Shaping a nanobody against a SpoIIAA-like protein

A phenylalanine, flanked by a leucine and an isoleucine, lies at the end of a beta strand in the SpoIIAA-like protein from Hymenobacter. This protein is our target, and the binder is a nanobody. All the structures and outcomes described here are computed predictions, and none comes from an experiment.

Target sequence: MKRLTEYLECAHRPETGTMVCRWLREVTPAEMRTSYEYLRVEAQGLGARLWLLDIRRRNNEDPETAQWLLDNYMPQLAGLFGGPSFLAYLLSPAHLVRVDDHAMDILHVAQLQRSVHVALFIEEGGANAWLVQQAGK

Starting nanobody: QVQLQESGGGLVQAGGSLRLSCAASGFTSSILVTGWYRQAPGKEREFVAAIDRRGNTRYADSVKGRFTISRDNAKNTVYLQMNSLKPEDTAVYYCAAFAEIGNVVFFYWGQGTQVTVSS

The two are predicted to dock like this:
């Protein structure tokens, strides 16, 4: 794992074209936006369209950051590669009970960009299998 | 598919009690977490309480000590016992669940049940 900052590490799996990113703690709204900019830059350099995002230790986005993801980040991501992007979020069961309904609706609406697909998982094996299924797309 | 149906809402005096029920149907063995959210007029929907498959519970600070979430696995039903009710607890209460179907986690809402606490 490559440490991108004190709270975020990433690794590349070139065999599958997967970028694996793990948050190491809860983050502030500013750190949340910085995280997503690190992800975009790293994925662009790798050519990685398949992302495993381990948020099991991270908090959910605040409403303003969630709106920024929808309005700015996801459209930029949709145009970044010559094909669709697939984001598998790995979360814990305890994390599920804290999800803000508003933030989840905004994040899921990002799939309406038609080039960015988001799915949720509680087991890393399931997330990996789903990403492998997307690799030929 | 998971379907959630709330019941047990109504009008109650401040200091009183109500028990809400959330009956689940469909792929109920796939449910990982069931919880309660509420939405008061003019406010955002907020978390109230949740219970996972292992029986671990979480509560919002505003209800801790007054509300108790529990589960009857034989009936696929989750309960919210609400004691020492305050006018500030007036809201539509929604049951919600996360379920894993085909390795993907889905989120489901119930239709809501009104709780009104009069002073």
């Amino acid at each position: 794992m490559k440490r991108l900052t004190e709270y975020l590490e990433c690794a590349h799996r070139p065999e599958t074209g997967t970028m694996v990113c793990r948050w190491l703690r809860e983050v502030t709204p500013a750190e949340m936006r910085t995280s997503y900019e690190y992800l975009r830059v790293e994925a662009q350099g790798l050519g990685a369209r398949l992302w495993l995002l381990d948020i099991r230790r991270r908090n959910n986005e605040d409403p303003e950051t969630a709106q920024w993801l929808l309005d700015n980040y996801m459209p930029q991501l949709a145009g970044l590669f010559g094909g669709p992007s697939f984001l598998a979020y790995l979360l814990s069961p305890a994390h599920l009970v804290r999800v803000d309904d508003h933030a989840m609706d905004i994040l899921h609406v990002a799939q309406l960009q038609r080039s960015v697909h988001v799915a949720l998982f509680i087991e890393e094996g399931g997330a990996n299998a789903w990403l492998v299924q997307q690799a030929g797309k | 598919q998971v379907q959630l149906q709330e019941s047990g809402g109504g009008l109650v005096q401040a200091g009183g009690s109500l028990r809400l029920s959330c009956a689940a149907s469909g792929f109920t063995s796939s449910i990982l977490v069931t919880g309660w959210y509420r939405q008061a007029p003019g406010k955002e929907r907020e978390f109230v309480a949740a219970i996972d498959r292992r029986g671990n519970t979480r509560y919002a600070d505003s209800v801790k000590g007054r509300f108790t979430i529990s589960r009857d696995n034989a009936k696929n039903t989750v309960y919210l016992q609400m004691n020492s009710l305050k006018p500030e607890d007036t809201a539509v209460y929604y049951c919600a669940a996360f379920a894993e179907i085909g390795n993907v986690v889905f989120f489901y809402w119930g239709q809501g049940t009104q709780v009104t606490v009069s002073s």

Residues are numbered sequentially along each chain, without an antibody numbering scheme. Each trial adds mutations to the current lead, beginning with the starting nanobody, which cannot be placed on the target with confidence.

Trial 1 makes F98W/V104Q in the binder's CDR3 loop, and predicted binding improves. The nanobody now takes up a defined position, with Trp98 against target Leu96, Val99 and Leu120, and Gln104 against target Phe121. The broad indole of tryptophan plausibly suits this cluster of aliphatic side chains, although either mutation could be responsible. Both are carried forward.

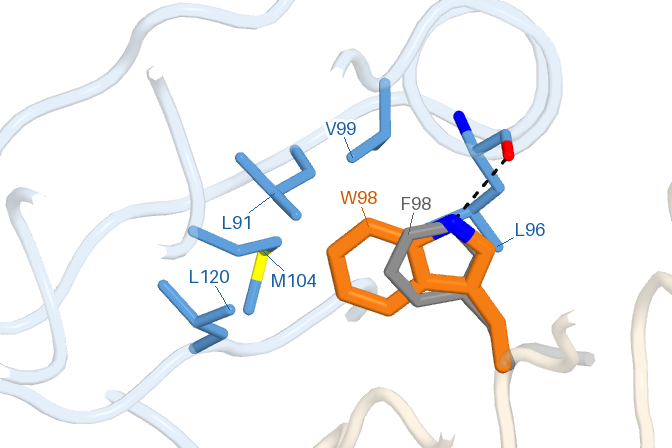
Close-up of F98W, with the old side chain in gray, the new one in orange and target residues, including Leu96, Val99 and Leu120, in blue. The close-ups each come from a single predicted structure, whose polar contacts are dashed; the discussion ignores those that don't recur across predictions.

In trial 2, should the binder carry D52E/N103G/F107P, its affinity is predicted to rise. In CDR2, Asp52 has no stable contact, whereas the longer Glu52 reaches target Val97. In CDR3, Gly103 only brushes target Leu120 and Phe121, much as asparagine does, and Pro107 keeps the contact with target Met104 while adding target Leu107. Target Ile122 exchanges binder Val105 for binder Leu32 as a partner. The added nonpolar packing may explain the gain, and all three mutations are kept.

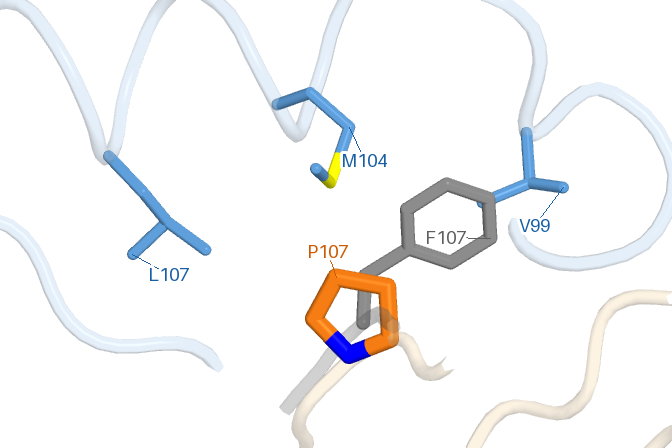
Close-up of F107P with target Val99, Met104 and Leu107.

Trial 3 introduces L32V/R54D, which seems to favor modelled complex formation relative to the current lead. In CDR1, the shorter Val32 stays on target Ile122 and trades Leu96 for Pro93. Binder Val105 regains target Ile122, binder Trp98 exchanges target Ala103 for Met104, and binder Arg58 leaves target Val97. Position 54 has no lasting contact as either residue, so any effect of its charge reversal is probably indirect. The smaller valine may let neighboring side chains settle. This variant becomes the current lead.

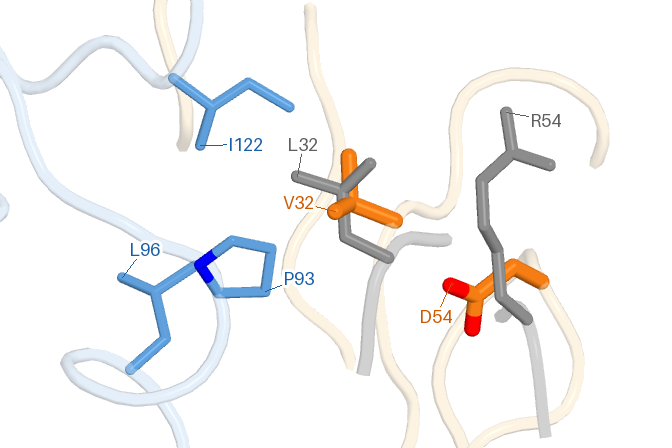
Close-up of L32V/R54D with target Pro93, Leu96 and Ile122.

Following V33I/E52T/R58W in trial 4, the binder is expected to hold the target less tightly. Ile33 adds target Pro93 to the contacts valine makes with Leu96 and Val97. Trp58 also meets Pro93 and removes a positive charge from beside target Arg98. However, binder Glu52 now rests on that proline, and the shorter Thr52 hardly reaches it. Lost reach or crowding around the proline may outweigh the apparent gains. The mutations are dropped.

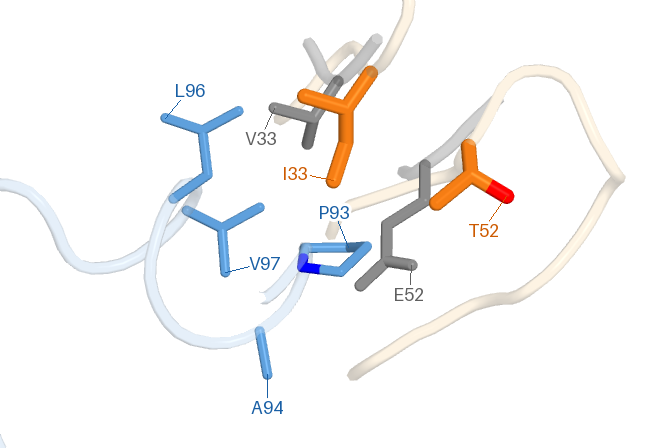
Close-up of V33I/E52T with target Pro93, Ala94, Leu96 and Val97.

In the N56S/R58N/Y59D variant of trial 5, the computed interaction is strengthened. Binder Arg58 sits near target Arg98, like charge against like, whereas the neutral Asn58 forms a hydrogen bond with it. Asp59 brings a negative charge within grazing distance of the same arginine, and position 56 has no steady partner before or after. Binder Val33 also moves from target Leu96 to Pro93. Relief of repulsion is a likely explanation, though no mutation is tested alone. All three join the current lead.

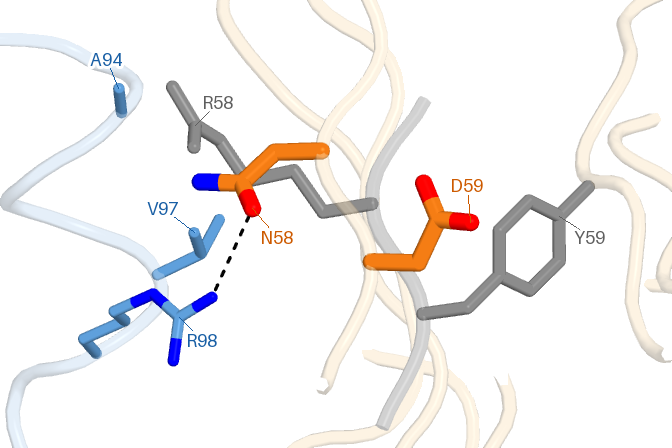
Close-up of R58N/Y59D with target Ala94, Val97 and Arg98.

Trial 6 makes Q104A/P107F, and predicted binding worsens sharply. Binder Gln104 lies across target Ala119 and Phe121, but alanine reaches only Phe121. Phe107 meets target Met104 as proline does, and binder Val105 gains target Phe121. These changes look small for so large a decline. Reduced coverage of the strand may combine with the loss of proline's restraint on the CDR3 backbone. Neither mutation is kept.

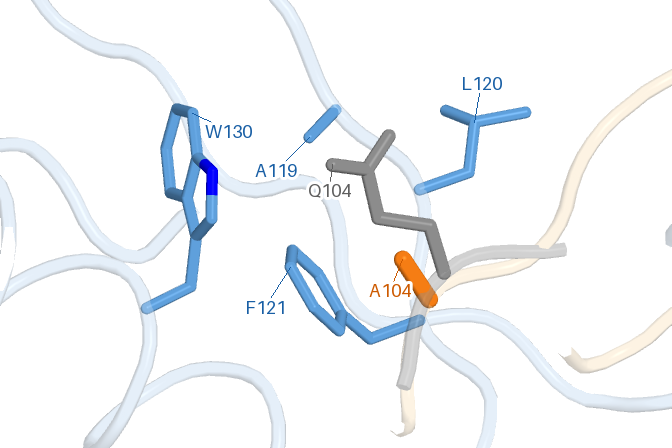
Close-up of Q104A with target Ala119, Leu120, Phe121 and Trp130.

In trial 7, should the binder carry E52S/Q104H, its affinity is predicted to fall steeply. His104 retains target Ala119 and Phe121 and adds both packing and a hydrogen bond with target Trp130. Meanwhile, the short Ser52 scarcely touches target Pro93, and binder Val33 loses that proline as well. Uncovering the proline may be costly, or the rigid histidine may fit less well than its contacts suggest. A new hydrogen bond does not guarantee a better design, and the current lead stands.

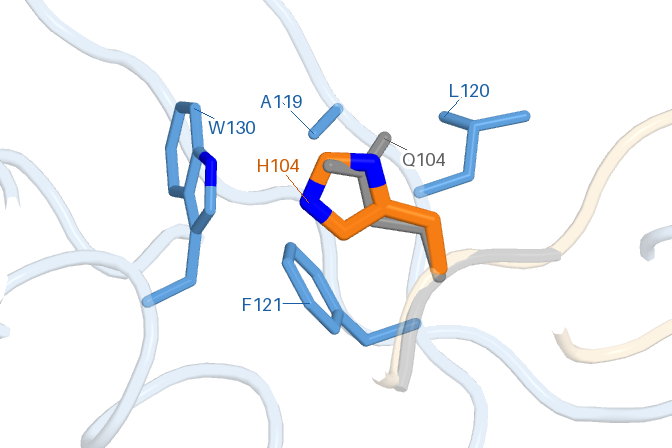
Close-up of Q104H with target Ala119, Phe121 and Trp130.

Trial 8 introduces D59L/W98F, which seems to disfavor modelled complex formation relative to the current lead. Binder Trp98 spans target Leu96, Val99 and Leu120, linking helix to strand, while Phe98 contacts only Leu96 and Val97 on the helix. Leu59 still grazes target Arg98 but offers no complementary charge. The smaller ring and the lost charge could both contribute, despite a new contact between binder Val105 and target Phe121. The pair is set aside.

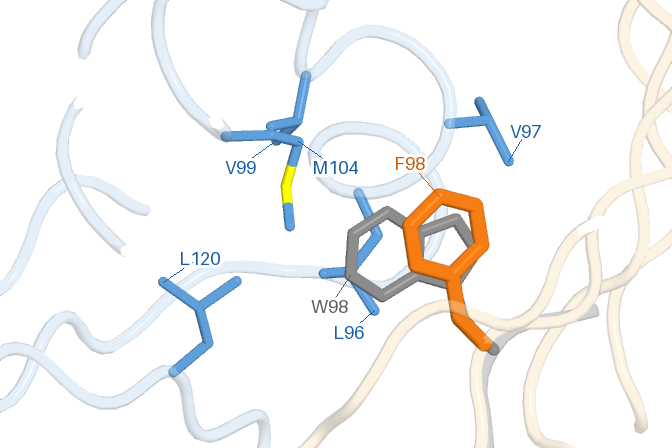
Close-up of W98F with target Leu96, Val97, Val99 and Leu120.

In trial 9, W98Y/Q104T within CDR3 strongly disfavors predicted binding. Tyr98 keeps only target Leu96, giving up Val99 and Leu120. The short, branched Thr104 merely skims target Ala119, Leu120 and Phe121, where glutamine packs against the strand. Both mutations thus withdraw side chains from the same strand, which may account for the size of the loss. The current lead is unchanged.

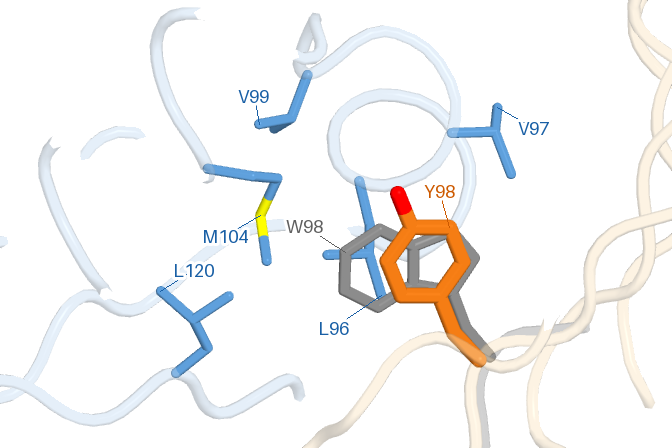
Close-up of W98Y with target Leu96, Val99 and Leu120.

Following A50M/Q104Y in trial 10, the nanobody is expected to bind far less tightly. In the current lead, Ala50 sits against target Val97 and Gln104 against target Ala119 and Phe121. With both enlarged, the binder can no longer be placed reliably. Excess bulk is a reasonable guess, but there are no dependable new contacts to show which position is responsible. Both mutations are discarded.

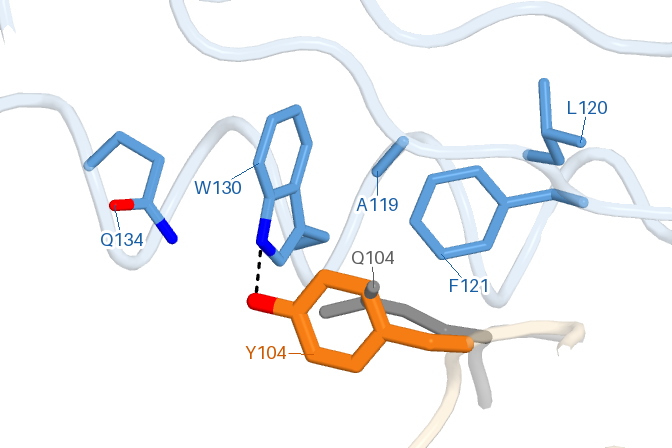
Close-up of Q104Y with target Ala119, Phe121, Trp130 and Gln134.

Trial 11 makes V33W/G103Y/V105I, and predicted binding worsens. Trp33 trades target Pro93 for Leu96, and Tyr103 reaches target Phe121, Gly126 and Ala129. Ile105 keeps valine's backbone hydrogen bond with target Leu120 but exchanges Leu96 for Phe121. The whole binder shifts, gaining contacts at target Val99 while its Phe47, Ala50 and Glu52 lose target Arg98, Val97 and Pro93, respectively. The larger side chains appear to win new contacts at the expense of the fit along the helix. None is retained.

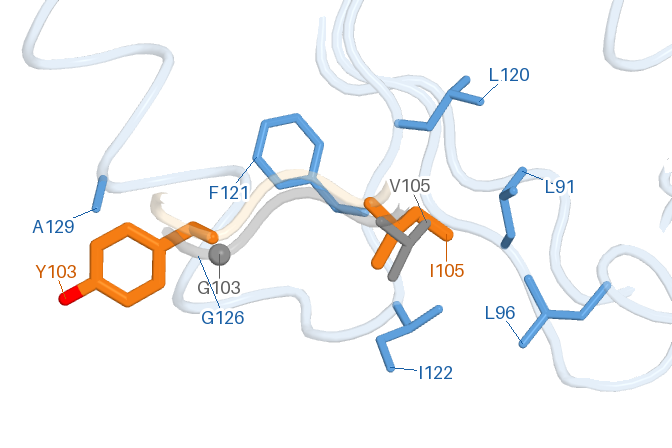
Close-up of G103Y/V105I with target Leu96, Leu120, Phe121, Ile122, Gly126 and Ala129.

In trial 12, should the binder carry N58F/V105L/P107G, its computed affinity falls greatly. Phe58 cannot form asparagine's hydrogen bond with target Arg98, and Gly107 gives up target Met104 while probably loosening the loop. Leu105 preserves valine's contacts and adds target Phe121, but binder Val32 loses target Ile122 and binder Val33 slips from target Pro93 to Leu96. Losses at several separate points plausibly add up, and the variant is rejected.

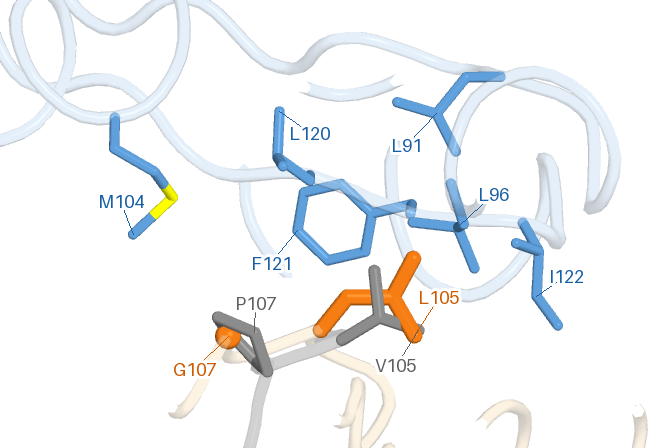
Close-up of V105L/P107G with target Leu96, Met104, Leu120, Phe121 and Ile122.

Trial 13 introduces V33F/A50F/V105M, which seems to disfavor modelled complex formation relative to the current lead. Phe33 keeps target Pro93 and replaces Val97 with Leu96 and Ile122. Phe50 stays on target Val97, and Met105 adds target Phe121. However, binder Val32 loses target Ile122 and binder Glu52 loses target Pro93. The added hydrophobic bulk may simply displace neighbors that already fit. The current lead remains.

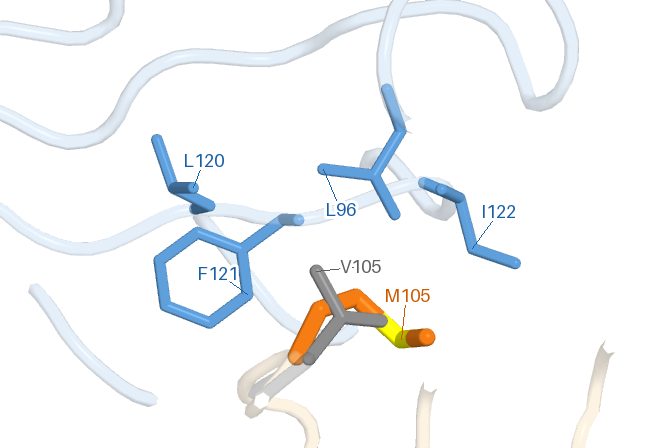
Close-up of V105M with target Leu96, Leu120, Phe121 and Ile122.

Following E52V/Q104V/V105Q in trial 14, the nanobody is expected to bind much less tightly. Val52 loses target Pro93, and Val104 leaves target Ala119 and Phe121 for a faint touch on Trp130. Gln105 gives up the backbone pairing with target Leu120, instead lying against Phe121 and hydrogen bonding to the backbone of Ile122. The binder moves, and the hydrogen bond from its Tyr37 switches from the backbone of target Val97 to that of Pro93. A polar amide at position 105 probably suits valine's hydrophobic site poorly, though all three changes may contribute. They are not kept.

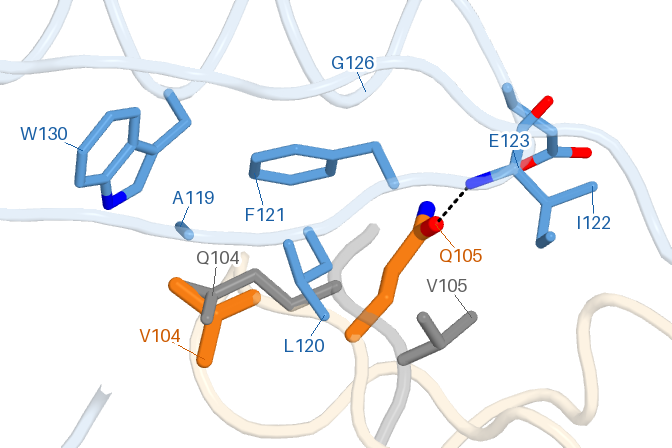
Close-up of Q104V/V105Q with target Ala119, Leu120, Phe121, Ile122 and Trp130.

In the D59E/V105I variant of trial 15, the computed interaction is weakened. Glu59 keeps the negative charge but loses aspartate's light contact with target Arg98. Ile105 retains valine's contacts and adds target Phe121, and binder Gln104 gains target Trp130, yet binder Trp98 loses target Leu120. Even one extra carbon at position 105 may disturb the tryptophan, although the change at position 59 cannot be excluded as the cause. Both are dropped.

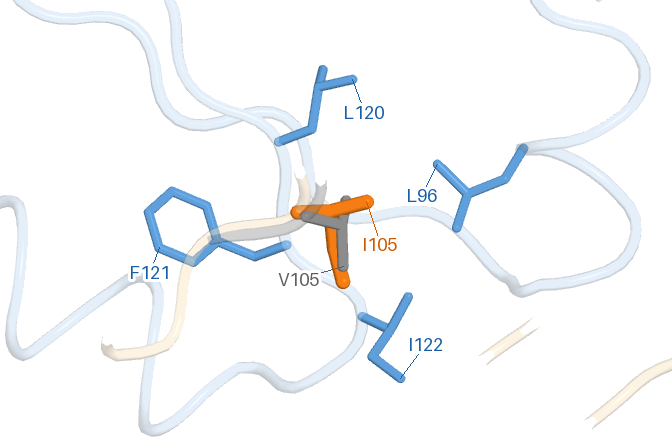
Close-up of V105I with target Leu96, Leu120, Phe121 and Ile122.

The best design overall is the one from trial 5, which carries L32V/D52E/R54D/N56S/R58N/Y59D/F98W/N103G/V104Q/F107P. It is predicted to bind far better than the starting nanobody, and its interface is modelled with confidence.

Final nanobody: QVQLQESGGGLVQAGGSLRLSCAASGFTSSIVVTGWYRQAPGKEREFVAAIERDGSTNDADSVKGRFTISRDNAKNTVYLQMNSLKPEDTAVYYCAAWAEIGGQVFPYWGQGTQVTVSS

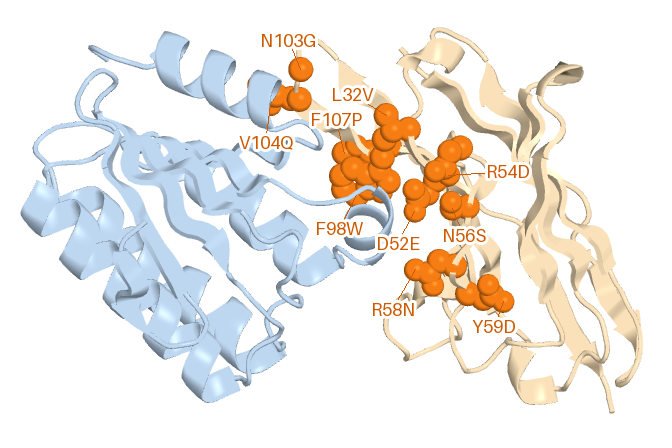
The whole final complex, with the target in pale blue, the binder in pale orange and the side chains that differ from the start as orange spheres.

Against this target, the predictions favor a binder that bridges the helix bearing Pro93, Leu96 and Val97 and the strand from Ala119 to Phe121. Because mutations are always tested in groups, the preference at each position is an inference. In CDR3, the favored residues are tryptophan at 98 to span target Leu96, Val99 and Leu120, glutamine at 104 to lie over target Ala119 and Phe121, and proline at 107 against target Met104. A compact valine at 105 fits among target Leu96, Leu120 and Ile122 while its backbone pairs with that of Leu120.

In the other loops, the predictions favor small nonpolar side chains, with Val32 on target Ile122, Val33 on target Pro93 and Val97, and Ala50 on Val97. Position 52 appears to need the reach of glutamate to meet target Pro93. Beside target Arg98, a neutral hydrogen bond acceptor at 58 is preferred, with aspartate at 59. The binder's framework completes the interface: Tyr37 hydrogen bonds to the backbone of target Val97, Phe47 rests on target Val97 and Arg98, and Arg45 forms a salt bridge with target Asp101.

The predictions argue against positive charge near target Arg98 and, in the binder, against smaller rings at 98, shorter side chains at 52, extra bulk at 33, 50 or 105, and replacement of Gln104 or Pro107. Larger side chains often gain contacts here, but the favored design is the one in which neighboring residues keep theirs.